A minibinder against an H-type lectin domain

The target was an H-type lectin domain-containing protein from Streptomycetaceae, and the starting design was a helical minibinder of 75 residues. All structures and binding effects described here were computed, and none was measured in a laboratory.

Target sequence: MSFIQTGKIDLRSDNPIETSGGNTSTFTRVTFPTPFPAGSNVVVLPLTQTFNGPETPGIRVHDVTNTGFLIRLNEVYAGATKSDGKHTTETIGWLAATV

Starting design: QHEFSEEEDRELRRLARLMLFEARQEPENARALRLILRALRRSTDPTEQRLYEFVKEMVEADPDLQRIVGFNFNQ

Backbone model:
């Protein structure tokens, strides 16, 4: 049995940049198709699959558990200035592994 | 045909490149990658070992990635 799961999700941001850490009100939850065993130490690596906006999407991952994780786009810069945090839809892959 | 087709290798190389791209973006992603590499190194699954070898190959070819990833492939 593989200890790795992968998936994809389409994400956009209609929210301002998050600057304060810990605020998850604008995140989307991804639930693993098959939960890892309870007590597993799970790590998630996001994988930007598309380049639809002019800037990198600034992916943030939070609250990784054996059942899933939280994710959002948080584009901080638009060239040399701060972004408004908005980002058009991208396809974001994800890799989750027990470690 | 043997263990991995050209298509399978191409897909695994693409995955390795995506993982390394993300490691460059944020220190948190580089840390996640190091933990994943430790797990891949221990894995007995042929696909996971092949992925590990492609990541190793790409990091060893690029001094900047060596610094960013900071992983000892020769344990």

The binder lay against a largely nonpolar patch of the target's strands. From its first helix, Leu15 and Met19 covered target Leu95, with Met19 also reaching Leu45 and Leu47, while Glu22 hydrogen-bonded to target Thr48. From its second helix, Leu35 and Ile36 gathered around target Val43. At the margins, binder Glu26 formed a salt bridge with target Arg60, and binder Ala39, Ser43 and Glu48 met target Phe3. Each step edited the binder and was compared with the baseline, the best design up to that point.

Step 1. The predicted consequence of p.Glu48Met, in the third helix, was weakened binding. Glutamate had rested on target Phe3 and Ile4, whereas methionine touched only Ile4. Binder Ala39 also lost Phe3, although binder Arg42 gained a hydrogen bond to target Ser2. The nonpolar replacement may have unsettled the packing at this edge, and it was not kept.

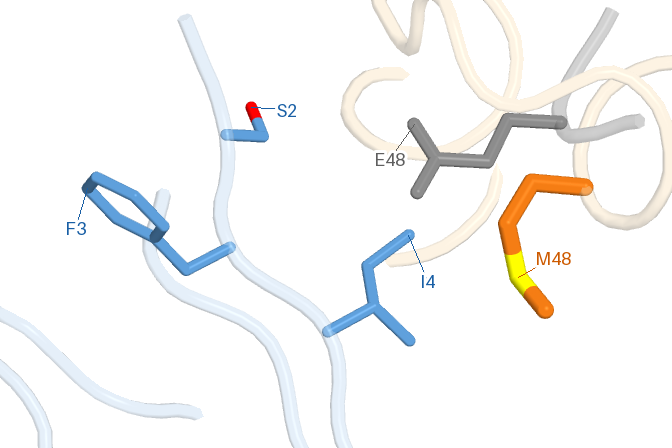
The p.Glu48Met edit beside target Ser2, Phe3 and Ile4, with the old side chain gray, the new one orange and target residues blue. These views use one predicted model apiece and draw its polar contacts as dashes; the text goes by what most predictions agree on, which may be fewer bonds.

Step 2. With p.Leu35Tyr, in the second helix, affinity was estimated to be far below the baseline's. Leucine had lain against target Val43 and Val99, and the variant could not be placed on the target with confidence. A rigid ring with a polar tip presumably fitted these valines poorly.

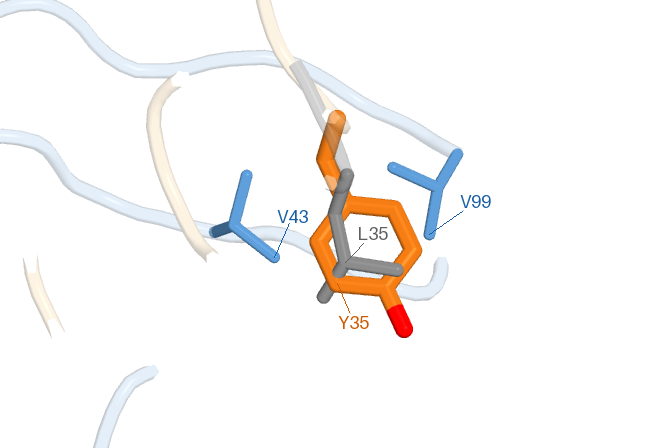
The p.Leu35Tyr edit with target Val43 and Val99.

Step 3. The edit p.Met19Tyr, in the first helix, was predicted to make a much looser binder. Methionine had spanned target Leu45, Leu47 and Leu95, but tyrosine yielded no reliable bound arrangement. A flexible, unbranched chain can probably settle among these leucines in a way that a broad ring cannot.

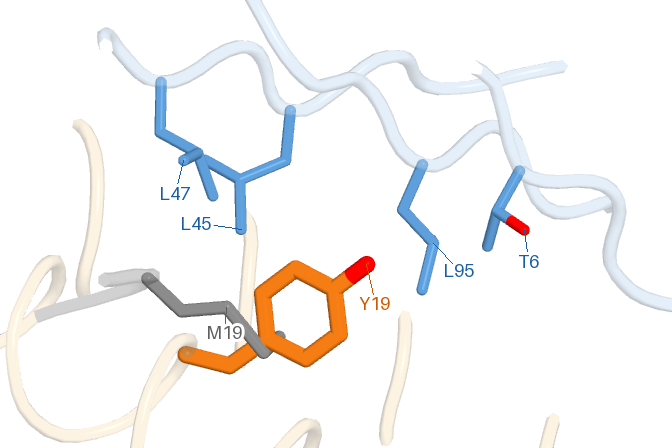
The p.Met19Tyr edit among target Thr6, Leu45, Leu47 and Leu95.

Step 4. The model estimated that p.Leu35Val greatly diminished binding. The position of the binder became uncertain, so no new contacts could be read. Valine is nonpolar like leucine, but it is shorter and less comfortable in a helix, and it may have failed to reach target Val43 and Val99.

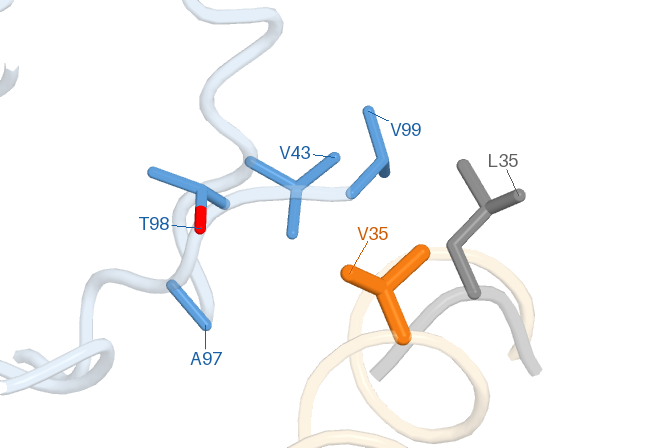
The p.Leu35Val edit near target Val43, Ala97 and Val99.

Step 5. The edit p.Glu22Ser, in the first helix, emerged as a predicted winner for binding. Glutamate had lain along target Pro46 and Leu47, hydrogen-bonding to both the backbone and side chain of Thr48. Serine instead touched target Leu45 and bonded to the backbone of Pro46. A small, neutral hydroxyl plausibly suited this spot because it could engage the strand without bringing a charge against nonpolar residues. This variant became the baseline.

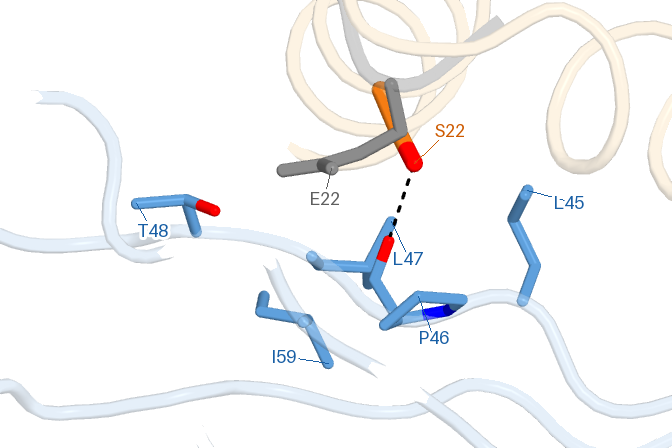
The p.Glu22Ser edit beside target Leu45, Pro46, Leu47 and Thr48.

Step 6. Benchmarked against the new baseline, p.Leu35Val ranked far lower for predicted binding. Leucine's contacts with target Val43 and Val99 again gave way to an uncertain placement. The presence of binder Ser22 had not made the shorter side chain acceptable.

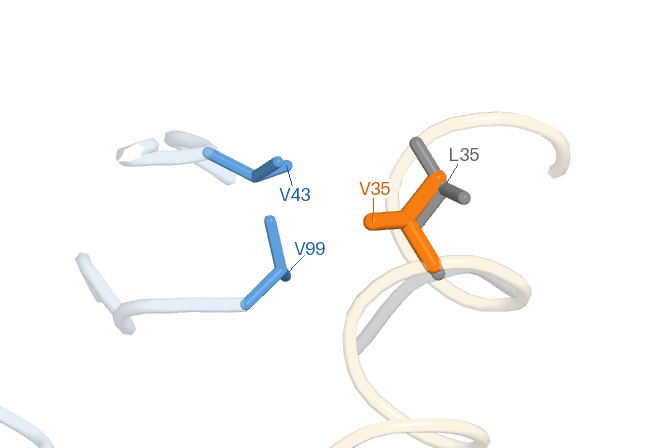
The p.Leu35Val edit facing target Val43 and Val99.

Step 7. The computed consequence of p.Ile36His, in the second helix, was severely weakened binding. Isoleucine had occupied the middle of the patch, against target Val43, Leu45 and Leu95, and no dependable complex emerged with histidine. These neighbours offer a polar ring no side-chain hydrogen-bonding partner, which probably made it costly to bury.

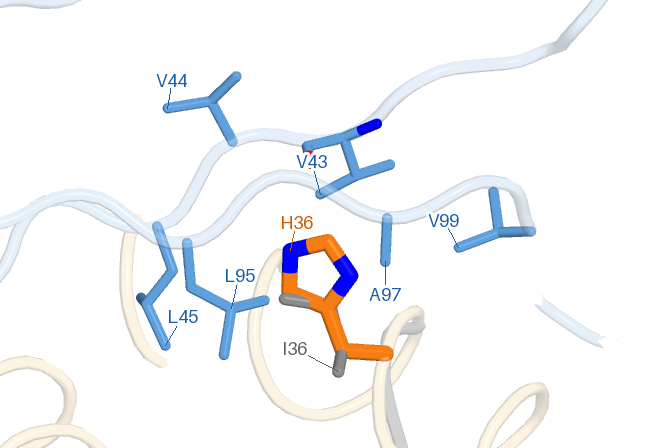
The p.Ile36His variant laid onto the earlier design's pose, near target Val43, Leu45, Leu95 and Ala97.

Step 8. For p.Ile36Tyr together with p.Arg42Leu, both in the second helix, estimated affinity fell far below the baseline's. Binder Ile36 had sat on the central patch, while Arg42 had only grazed target Met1 and Val99. The variant had no trustworthy placement. Crowding by tyrosine would agree with the histidine result, but the effects of the two edits could not be separated.

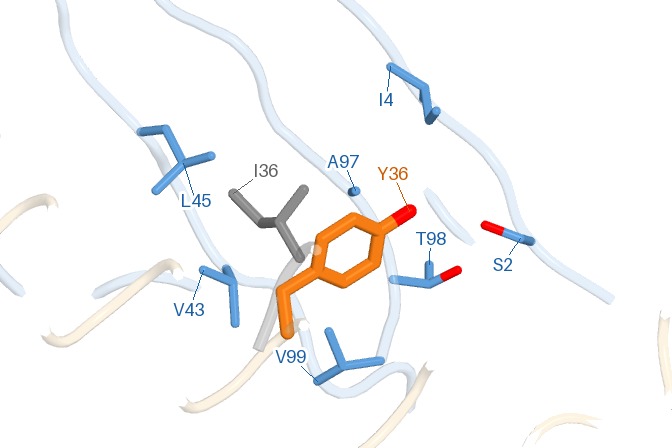
The p.Ile36Tyr edit near target Ile4, Val43, Leu45 and Ala97.

Step 9. The edit p.Arg42Phe likely made the binder neither tighter nor looser, according to the prediction. Arginine's faint contact with target Met1 and Val99 was replaced by no consistent contact at all. The position appeared too peripheral for an aromatic ring to help, and arginine stayed.

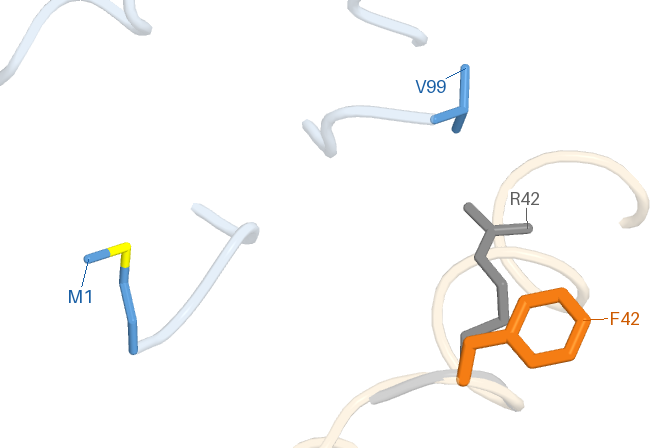
The p.Arg42Phe edit with target Met1 and Val99.

Step 10. The model estimated that p.Leu18Tyr, in the first helix, left binding about the same. Tyrosine leaned on target Leu47 and Gln49 just as leucine had. There was apparently room for a ring at this edge, but it found no new partner, and the baseline stood.

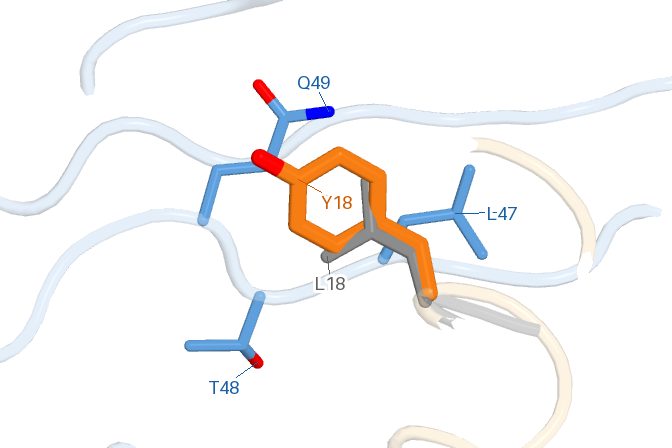
The p.Leu18Tyr edit beside target Leu47, Thr48 and Gln49.

Step 11. The edit p.Leu35His came out as a predicted loser for binding. Histidine kept leucine's contact with target Val43 but lost Val99. The setback was milder than with tyrosine or valine, yet all three suggested that leucine's combination of reach, shape and nonpolar character suited this site.

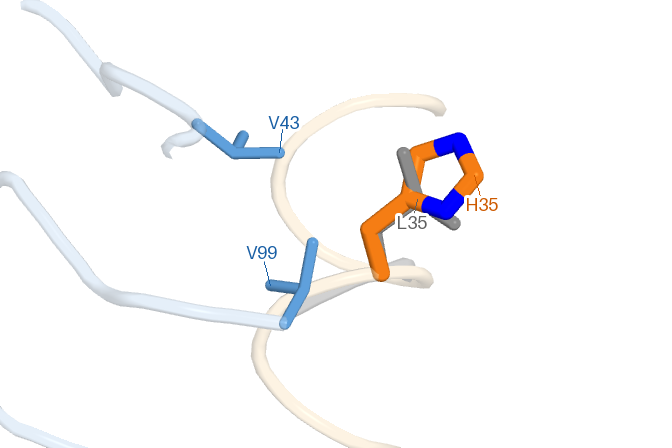
The p.Leu35His edit next to target Val43 and Val99.

Step 12. Set against the baseline, p.Leu18Ile ranked higher for computed binding. Isoleucine kept target Leu47 and exchanged the polar Gln49 for Leu95, and the binder shifted on the target. Binder Phe21 and Gln25 gained Leu47, and binder Leu15 moved from Leu95 to Ile4. Meanwhile binder Met19 lost Leu47 and Ser22 lost Leu45. Moving the side chain's branch point seemed to seat the helix better on the nonpolar surface, and the edit was carried forward.

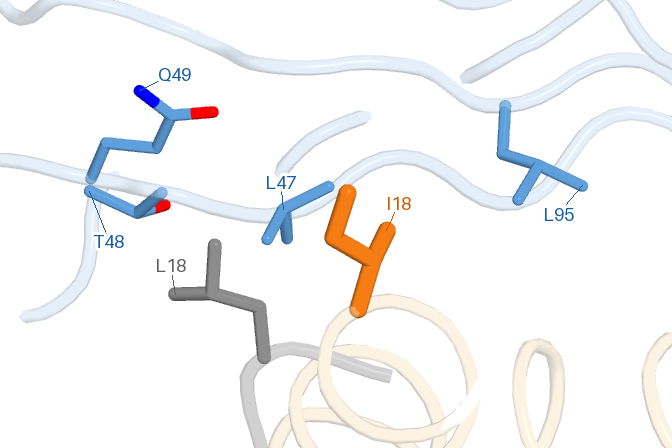
The p.Leu18Ile edit with target Leu47, Gln49 and Leu95.

Step 13. On this baseline, the predicted consequence of p.Glu48Met was greatly weakened binding. Glutamate had touched target Phe3, methionine touched Ile4 instead, and the binder shifted again. Contacts gained in step 12 disappeared: binder Leu15 left target Ile4, Ile18 left Leu95 and Phe21 left Leu47. New contacts from binder Met19 and Ser22 to Leu47, and from Asn29 to Leu45, evidently did not compensate. Methionine may have drawn the binder out of its improved seating.

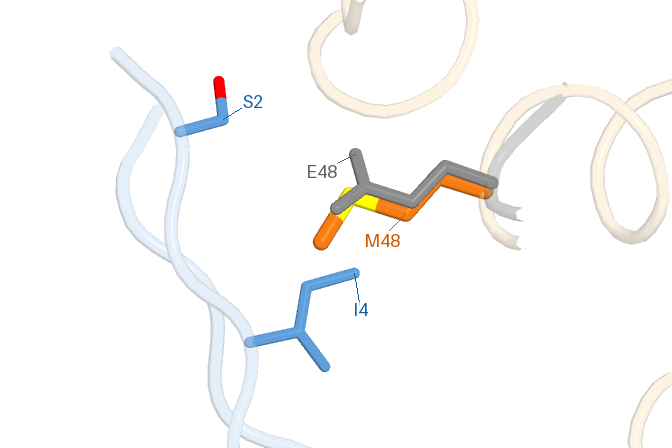
The p.Glu48Met edit near target Ser2 and Ile4, with the old binder laid onto the new pose.

Step 14. The variant combining p.Ile18Val with p.Leu33Phe, in the second helix, had an estimated affinity far below the baseline's. Valine held target Leu47 but no longer reached Leu95, while phenylalanine touched target Leu45 as leucine had. Binder Leu15 lost target Ile4, and a salt bridge from binder Glu28 to target Arg60 vanished. Either the shortening at position 18 or the added bulk at 33 could have been responsible.

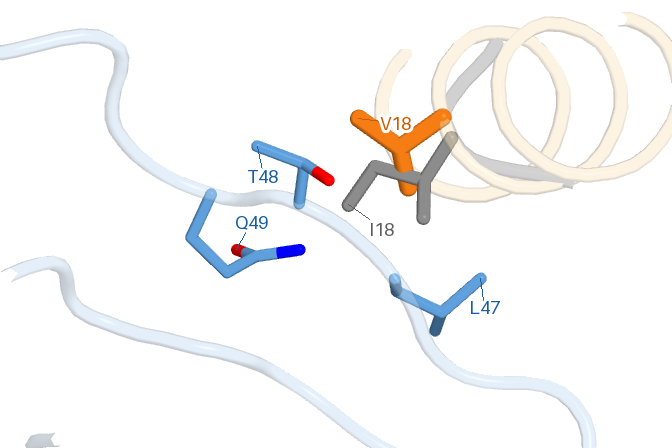
The p.Ile18Val edit near target Leu47, Thr48 and Gln49, with the old binder laid onto the new pose.

Step 15. The edit p.His2Lys was expected to leave the binder about as tight as the baseline. Neither side chain, in the loop at the binder's N-terminus, made lasting contact with the target. The added charge presumably had nothing to act on, and it was not adopted.

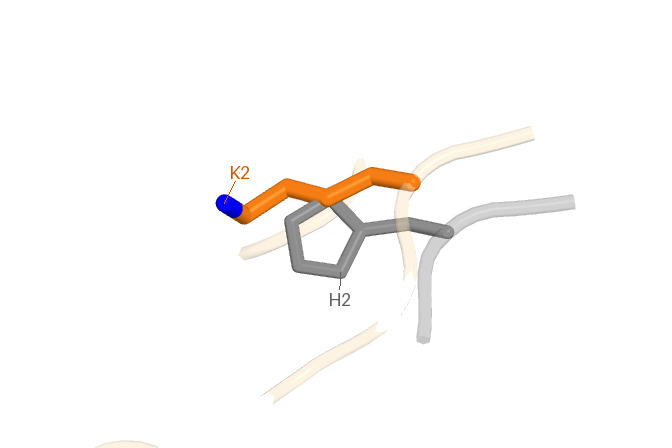
The p.His2Lys edit, with no target residue close enough to be drawn.

Step 16. The model estimated that p.Ala32Met and p.Glu48Ser together boosted binding. In the second helix, alanine had only skimmed target Val43, Val44 and Leu45, whereas methionine settled onto Val43. Serine retained just a trace of glutamate's contact with target Phe3, and the salt bridge from binder Glu28 to target Arg60 was lost. Fuller coverage of Val43 was a plausible source of the gain, although neither edit was tested alone. Both were kept.

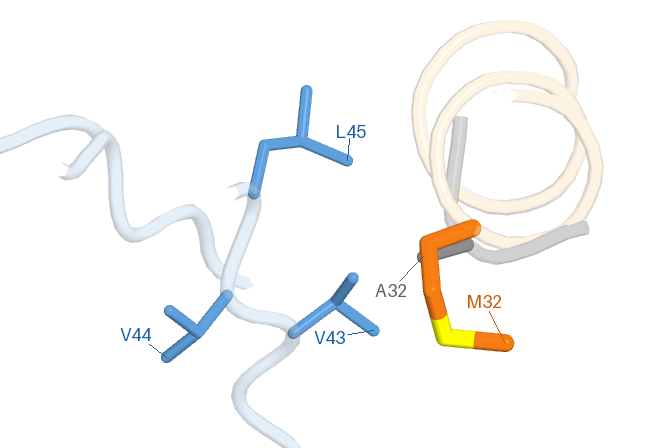
The p.Ala32Met edit against target Val43, Val44 and Leu45.

The best design overall carried p.Leu18Ile, p.Glu22Ser, p.Ala32Met and p.Glu48Ser. It ranked far above the start for predicted binding, and its interface was modelled with confidence.

Final design: QHEFSEEEDRELRRLARIMLFSARQEPENARMLRLILRALRRSTDPTSQRLYEFVKEMVEADPDLQRIVGFNFNQ

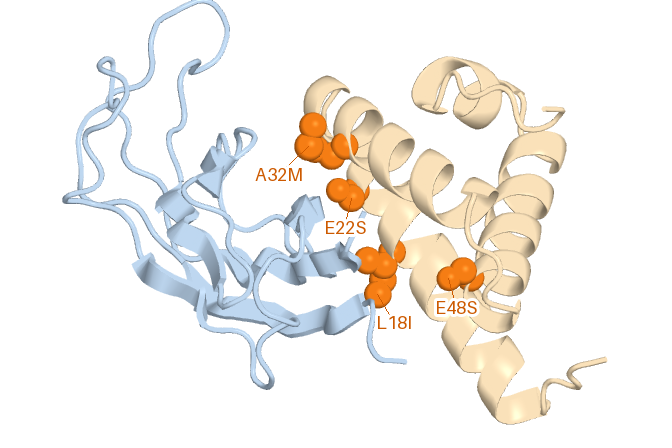
The whole final complex, with the target pale blue, the binder pale orange and the side chains that differ from the start as orange spheres.

The predictions favored close aliphatic packing over target Val43, Leu45, Leu47 and Leu95. On the binder, this meant isoleucine at 18, flexible methionine at 19, leucine at 35 and isoleucine at 36, supported by Leu15, Phe21 and Leu33. Along the target backbone at Pro46 and Thr48, they favored neutral hydrogen-bonding groups, with serine at binder position 22 joined by Gln25 and Asn29. Methionine at 32 and serine at 48 were favored as a pair, even at the cost of a salt bridge.

The predictions argued against tyrosine or histidine where these were tried at binder positions 19, 35 and 36, against shortening Leu35, and against methionine at 48. Peripheral changes at 2 and 42 brought no computed gain on their own. What the modelled surface rewarded was side chains of the right length and shape, more than added bulk.